Side-chain recognition between a nanobody and a BolA family protein

The starting design was a nanobody (VHH) directed at a BolA family transcriptional regulator from unclassified Pelagibacteraceae. All structures and shifts in binding described here came from computation, and none was checked by experiment. Residues are numbered sequentially along each chain, not by an antibody scheme.

Target, possibly one domain of the protein: MINCMNLEKIKNLLINISQFEIIKIIDNSSSHASHKGVQGLLNNLTHVEIHVKNPNNLNRLDIHRQIYNNLNSEIELGLHSIEIKILKN

Starting nanobody: QVQLQESGGGLVQPGGSLRLSCAASGRTDNIIIMSWFRQAPGKEREFVAVALGYSSTTFYADSVQGRFTVSRDDAKNTVYLQMNSLKPEDTAVYYCAIDRLVSDSSSYRYWGQGTQVTVSS

Computed backbone of the complex, before any changes:
């Protein structure tokens, strides 16, 4: 499925992060397209939600910076909403 | 190269308010994070607030939560810090910072020159 391929691409882009743990990646692109009243389903990844655990107590800003840095190529291709949820350890 | 210009600092009484602004100029494409830091005399520079790009997310240091509000205007490449209920402990030089994507998996952080905020009766 296209969403499975997009999510696997995001997972592979984040694979080199070692200071915190990626728990879950959610493609919210279709949900947000519907809520905005714009064209129907989008095939491109535009909205992603990422759940992380922070066992090493890295500061919150650095977690966001690392994720944004690794997703640069997707941002240039149309990813424009990145929600990061830091779960309790 | 990015240049940052802070403004809005000054002397204010306890309980007062100030609004800081920071405008970015030069290479302003791909600004992903806009943030505020501060440094009081004899202390290390500390995080205050951040407005994330590609998200409506903002977050704050515990010491300013509920009193300060950060916002950004991407059309003007400007970040703001509304500071309410100011306390003498908020006295510091306030710096804005931006992170700009420059290549795959990297960004540069640029710093302003700072603006003084003094809270004193």
């Amino acid at each position: 499925m296209i969403n499975c391929m997009n999510l696997e691409k995001i997972k592979n882009l984040l694979i080199n992060i070692s200071q915190f743990e990626i728990i879950k990646i959610i493609d919210n692109s279709s949900s947000h397209a519907s809520h905005k009243g714009v064209q129907g389903l989008l095939n491109n990844l535009t909205h992603v939600e990422i759940h992380v655990k922070n066992p090493n107590n890295l500061n919150r800003l650095d977690i966001h910076r690392q994720i944004y840095n690794n997703l640069n190529s997707e941002i240039e291709l149309g990813l424009h909403s990145i929600e990061i949820k830091i779960l309790k350890n | 190269q990015v240049q940052l210009q802070e403004s809005g600092g000054g002397l204010v009484q306890p309980g007062g308010s100030l609004r800081l602004s920071c405008a970015a100029s030069g290479r302003t494409d791909n600004i992903i994070i806009m943030s505020w830091f501060r440094q009081a005399p004899g202390k290390e520079r500390e995080f205050v607030a951040v407005a994330l790009g590609y998200s409506s997310t903002t977050f704050y240091a515990d010491s300013v939560q509920g009193r300060f509000t950060v916002s950004r205007d991407d059309a003007k490449n400007t970040v703001y810090l509304q500071m309410n209920s100011l306390k003498p402990e908020d006295t510091a030089v306030y710096y804005c910072a931006i992170d700009r994507l420059v290549s795959d998996s990297s960004s540069y952080r640029y710093w302003g020159q700072g603006t003084q905020v003094t809270v004193s009766s």

The nanobody lay across a helical face of the target and reached a neighbouring strand. In CDR1, I32 rested on target Y68, and I33 on target L61 and R65. Framework F47 and CDR2 V50 also met target L61. Further along CDR2, L52 touched target H64, the G53 backbone hydrogen-bonded to target Y68, and F59 covered target R60, L61 and H64. Binder Y54 lay against target I75 and H80 and paired its backbone with that of strand residue I82. In CDR3, D99 formed a salt bridge with target R65, with the like-charged R109 close by. Binder L101 touched target N72 and I75, and binder S107 hydrogen-bonded to target N69.

Candidate 1. The CDR2 mutation Y54→F ranked worse than the starting design, which remained the running best. The tyrosine had lain against target I75 and H80 while its backbone bonded to I82. Phenylalanine lacks only the hydroxyl, yet the variant could not be placed reliably on the target. The original contacts did not explain why that group should matter.

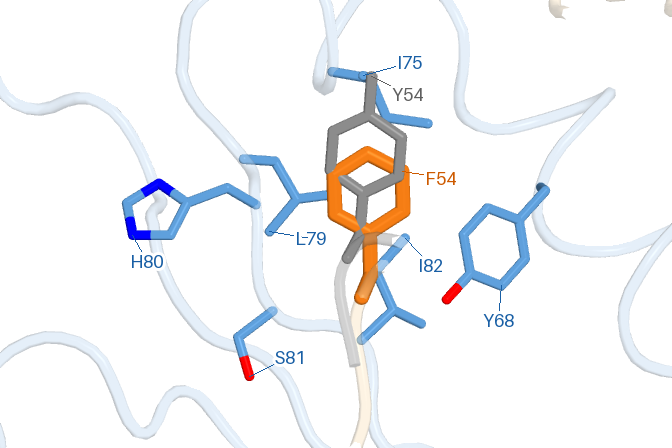
Y54→F beside target Y68, I75, H80 and I82, with the old side chain in gray, the new one in orange and target residues in blue. Only one of the repeated predictions is pictured each time, with dashes for its possible hydrogen bonds; a bond that most other predictions lack is treated as absent in the text.

Candidate 2. Together, G53→A in CDR2 and S106→P in CDR3 were predicted to impair binding, and neither was kept. The G53 backbone had bonded to target Y68, whereas S106 only grazed target N69. No dependable pose emerged for the variant. Both mutations restrict backbone freedom and may have disturbed a loop, but their effects could not be separated.

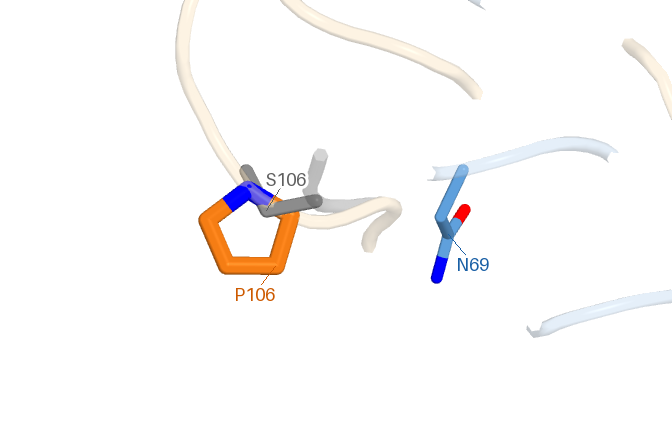
S106→P near target N69, with the variant laid onto the earlier design's pose.

Candidate 3. Combining N30→R in CDR1 with F59→W in CDR2 gave a design that ranked far better and became the running best. N30 had made no lasting contact, but the longer, positive arginine reached target E76, lying against it and forming a salt bridge. W59 covered the same target R60, L61 and H64 as the phenylalanine, presumably more fully with its larger ring system. Binder F47 lost its packing on target L61, and binder D99 and R109 lost theirs on target R65. Either mutation, or both, could have supplied the gain.

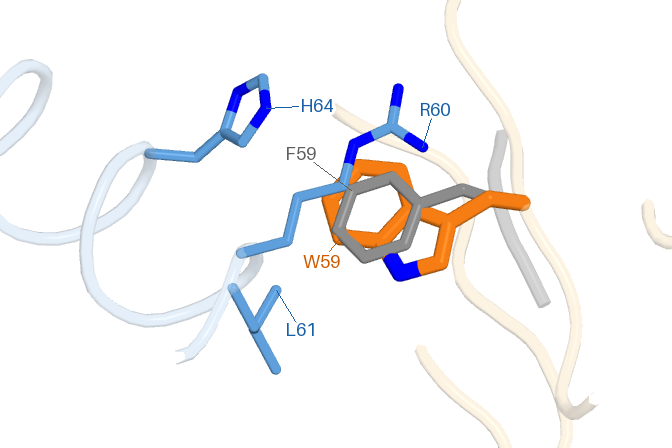
F59→W with target R60, L61 and H64.

Candidate 4. D99→E in CDR3 was predicted to improve binding and was carried forward. Both acids formed a salt bridge with target R65, and a hydrogen bond appeared elsewhere, between binder S55 and target E83. Glutamate is longer by one methylene, which may have let the charges pair with less strain.

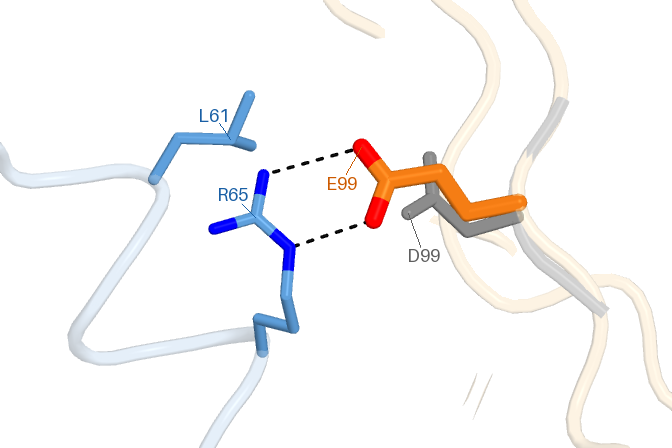
D99→E with target L61 and R65.

Candidate 5. With I32→M in CDR1 and Y54→L in CDR2, the design ranked worse, and Candidate 4 stayed the running best. Methionine kept the isoleucine's contact with target Y68 and extended to I75. Leucine preserved the tyrosine's contacts with target I75, H80 and I82, including the backbone bond, and binder L101 newly met target Y68. The contacts offered no clear cause for the decline, although a flexible methionine or a smaller leucine might have fitted less snugly.

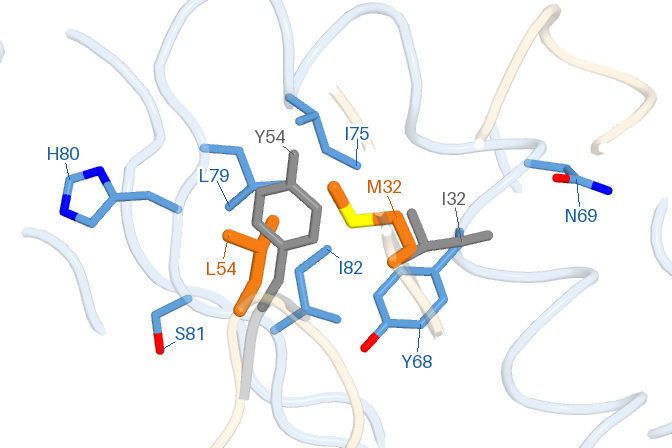
Y54→L and I32→M with target residues including Y68, I75, H80 and I82.

Candidate 6. R109→W in CDR3 ranked far worse and was dropped. The arginine had sat near target R65, so replacing it removed an apparent repulsion, but the variant had no convincing bound arrangement. The rigid indole may have been hard to accommodate, or R109 may have supported its own loop. Removing a like charge did not guarantee a better interface.

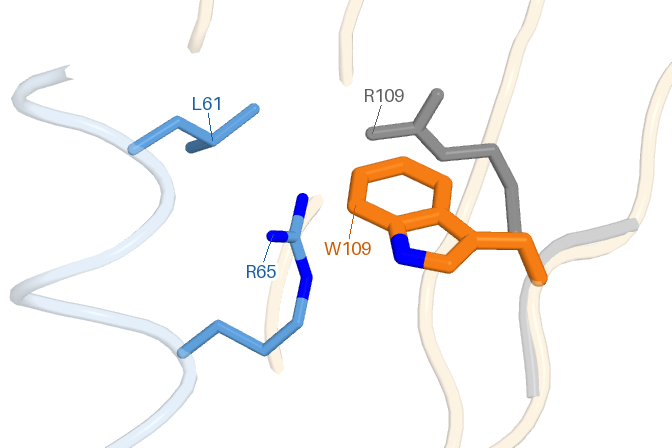
R109→W near target L61 and R65, with the variant laid onto the earlier design's pose.

Candidate 7. The reversion W59→F, made with S105→G in CDR3, was predicted to impair binding, leaving the running best unchanged. Phenylalanine still touched target R60, L61 and H64. S105 had shared a backbone hydrogen bond with target N69, whereas glycine only brushed N69 and N72. Binder S107 also lost its bond to N69, while the binder S56 backbone gained one to target E83. The smaller ring, a looser CDR3 or both could have been responsible.

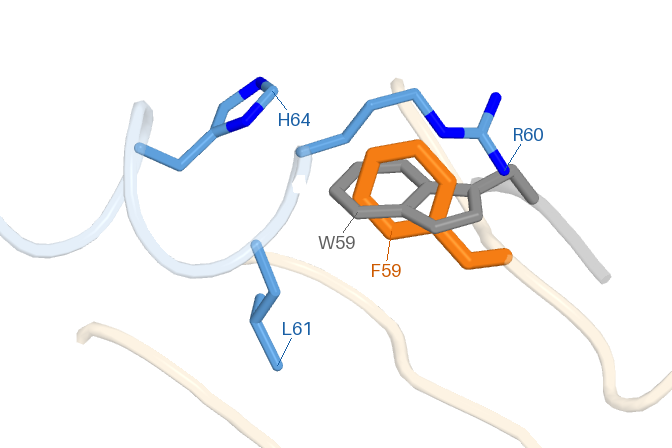
W59→F, from Candidate 7, with target R60, L61 and H64.

Candidate 8. Pairing W59→F with I32→L in CDR1 ranked far worse, and the pair was discarded. The isoleucine had rested on target Y68 and the tryptophan on target R60, L61 and H64, but the variant's position was too uncertain to assign contacts. The drop was larger than with the same reversion in Candidate 7, hinting that the branching of I32 mattered, though this was never tested alone.

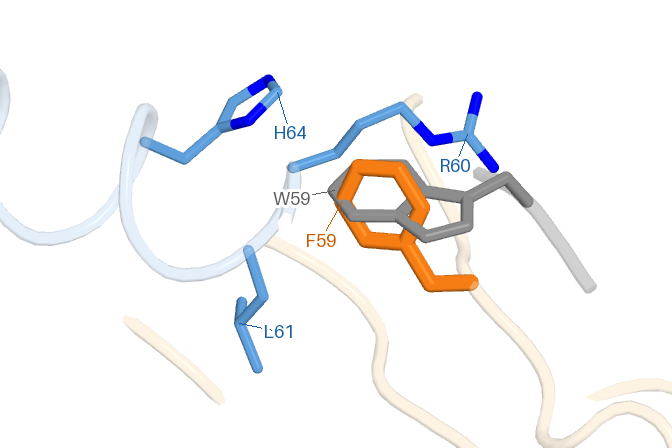
W59→F, from Candidate 8, with target R60, L61 and H64.

Candidate 9. W59→E in CDR2 with S106→Q in CDR3 was predicted to impair binding severely and was not retained. Glutamate made a salt bridge with target R60 but gave up the tryptophan's contacts with L61 and H64. Glutamine, like the serine before it, hardly reached target N69. Elsewhere, binder I33 left target L61 as V50 moved against it, S107 lost its bond to target N69, and the S56 backbone bonded to target E83. The likeliest reading was that an ion pair could not replace broad aromatic cover, although Q106 may have contributed.

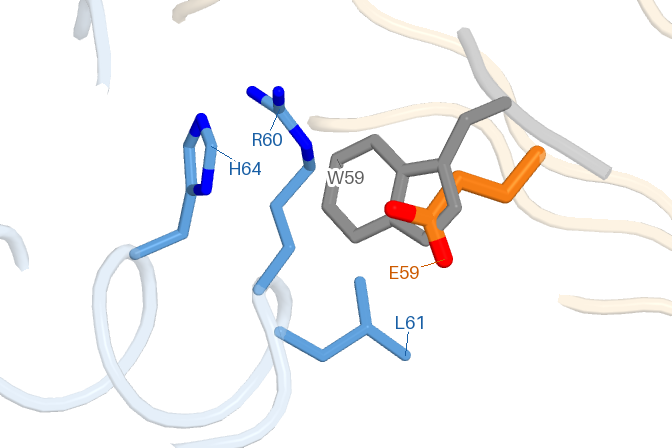
W59→E with target R60, L61 and H64.

Candidate 10. A design carrying V50→W and L52→Y, both in CDR2, ranked far worse, so Candidate 4 still stood. The valine had been in marginal contact with target L61, and the leucine had lain against target H64 and Y68. With both enlarged, no trustworthy complex was obtained. Crowding was a plausible cause, but could not be assigned to either ring.

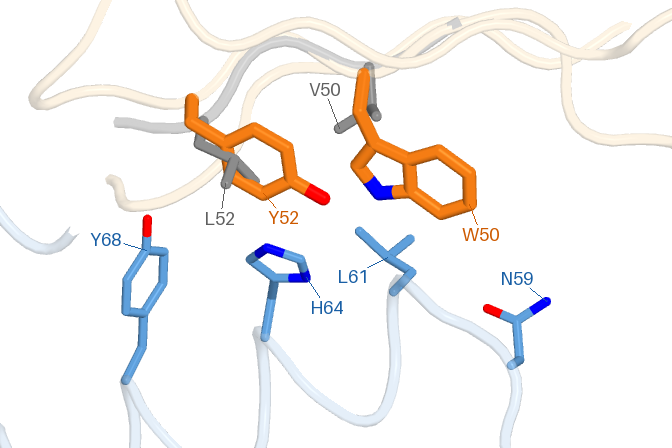
L52→Y and V50→W near target N59, L61, H64 and Y68, with the variant laid onto the earlier design's pose.

Candidate 11. S55→H in CDR2 and S107→D in CDR3 together ranked far worse and were set aside. Histidine lay against target E83 without the serine's hydrogen bond. Aspartate lost the bond to target N69 and only skimmed R65, forming no salt bridge despite the opposite charge. Binder R30 gained a bond to target N72, but I33 came away from target R65 and L52 from target Y68. The small serines may have suited these polar sites better than their replacements.

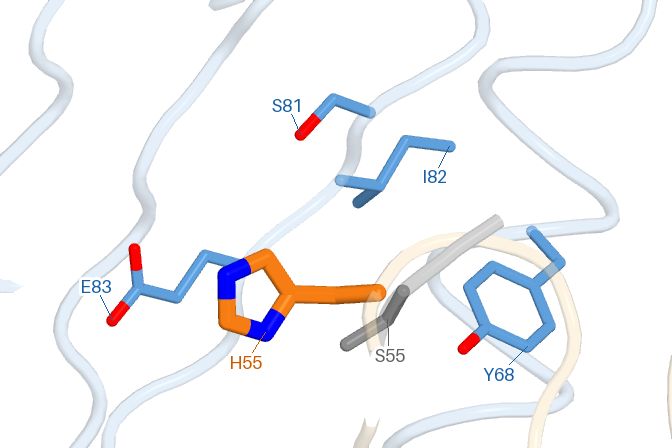
S55→H with target Y68, S81, I82 and E83.

Candidate 12. On its own, S107→H in CDR3 was predicted to impair binding, and the serine was retained. The mutation traded the hydrogen bond with target N69 for packing against R65, and binder L52 again lost target Y68. As with aspartate, a larger polar group seemed a poor substitute for the compact hydroxyl.

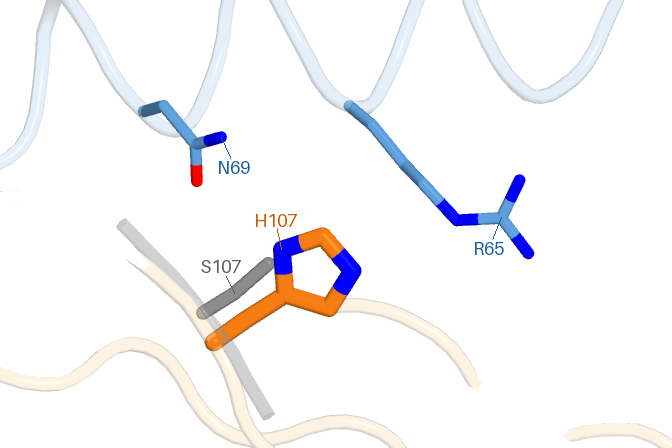
S107→H with target R65 and N69.

Candidate 13. I33→L in CDR1, accompanied by T57→V in CDR2, ranked worse and did not displace the running best. Leucine touched the same target L61 and R65 as isoleucine. Threonine had lightly touched target R60 and E83, while valine made no persistent contact. Binder V50 gained target L61, but L52 lost target Y68, and S55 and S107 lost their bonds to target E83 and N69. The pair appeared to give up peripheral contacts for little in return.

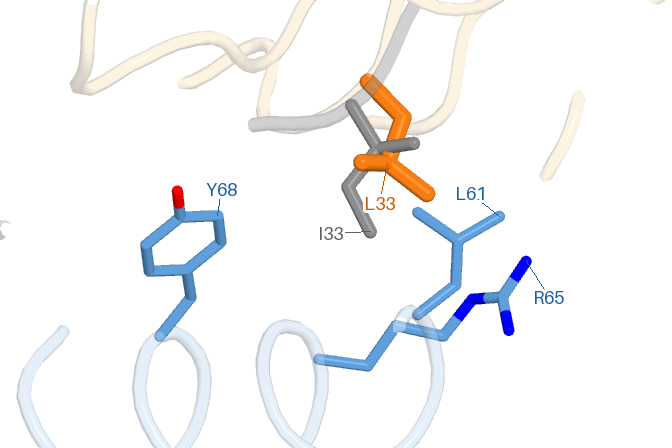
I33→L with target L61, R65 and Y68.

Candidate 14. The single CDR1 mutation I33→F ranked better and became the running best. Phenylalanine kept target L61 and R65 and added H64 and Y68, its broad ring apparently spanning successive helical turns that the aliphatic side chains had not. The surrounding changes matched those of Candidate 13: binder V50 gained target L61, L52 lost target Y68, and the S55 and S107 hydrogen bonds disappeared. Those bonds were therefore dispensable here, probably because the wider packing outweighed them.

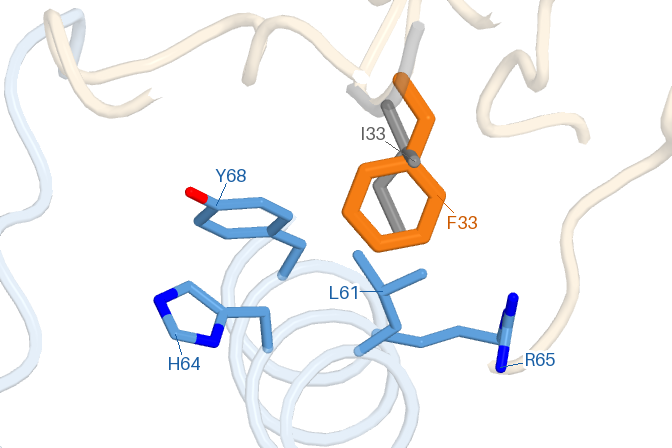
I33→F with target L61, H64, R65 and Y68.

Candidate 15. S56→R in CDR2 left predicted binding about the same and was not adopted. Serine and arginine alike made only glancing contact with target E83. With no salt bridge formed, the added positive charge seemed to have little to act on.

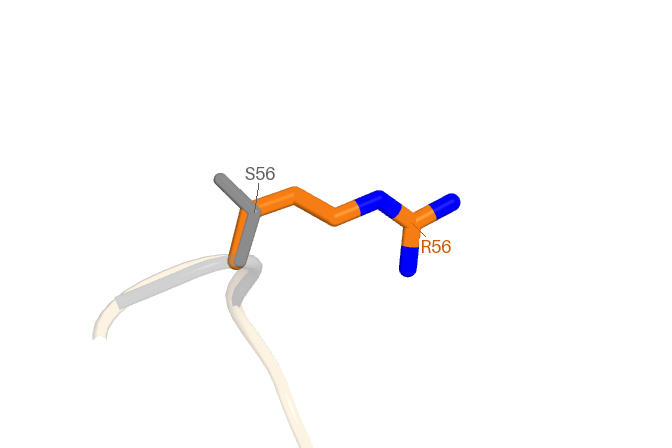
S56→R, with no target residue close enough to be drawn.

Candidate 16. Y54→H in CDR2 was predicted to impair binding greatly, and the tyrosine stayed. Histidine kept the contacts with target Y68 and I75 and the backbone pairing with I82, and it added a hydrogen bond to the H80 backbone. It no longer packed against H80 or I82, however, and the smaller, more polar ring probably filled the site poorly. Since phenylalanine had also ranked worse, nonpolar bulk alone could not account for the preference for tyrosine.

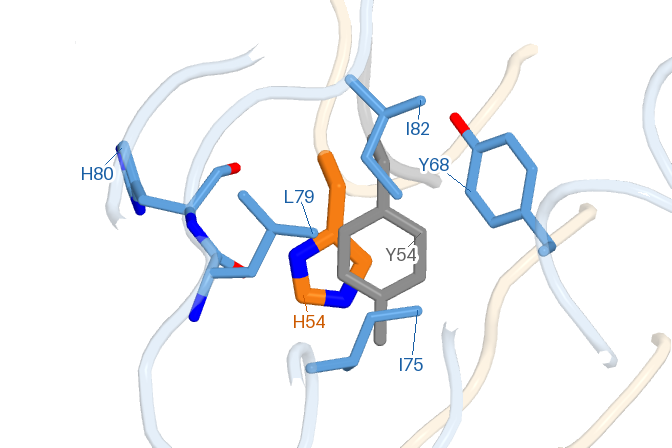
Y54→H with target Y68, I75, L79, H80 and I82.

The best design overall was Candidate 14, carrying N30→R, I33→F, D99→E and F59→W. It ranked far better than the start, and its interface was modelled with confidence.

Final nanobody: QVQLQESGGGLVQPGGSLRLSCAASGRTDRIIFMSWFRQAPGKEREFVAVALGYSSTTWYADSVQGRFTVSRDDAKNTVYLQMNSLKPEDTAVYYCAIERLVSDSSSYRYWGQGTQVTVSS

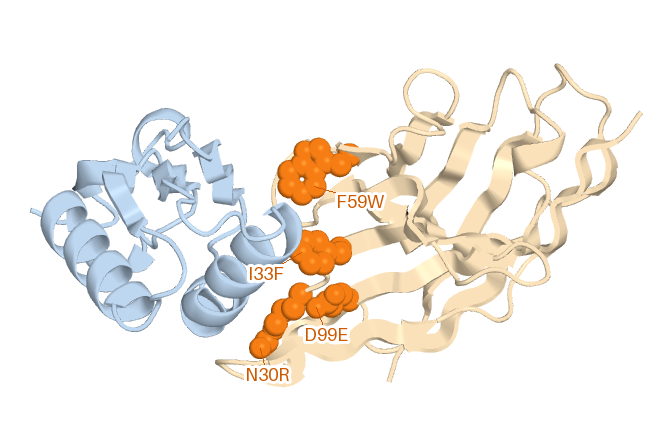
The whole final complex, with the target in pale blue, the binder in pale orange and the side chains that differ from the start as orange spheres.

For this target, the predictions favored aromatic cover of the helical face: phenylalanine at binder position 33 across target L61, H64, R65 and Y68, and tryptophan at 59 over target R60, L61 and H64. They favored tyrosine at 54, set against target Y68, I75, H80 and I82 with its backbone paired to the strand. Aliphatic I32, V50, L52 and L101 completed the binder's packing, and its S103 backbone bonded to target N72. The preferred charges were long enough to reach their partners, with glutamate at 99 for target R65 and arginine at 30 for target E76, although the benefits of R30 and W59 were never separated.

The predictions argued against replacing Y54 with phenylalanine or histidine, putting tryptophan at 109 or enlarging S107. Less certainly, because the mutations came in pairs, they disfavored large rings at 50 and 52, a smaller or acidic residue at 59, substitutes for I32, and changes to loop flexibility at 53, 105 and 106. A new polar contact was not predicted to pay when it came at the expense of packing.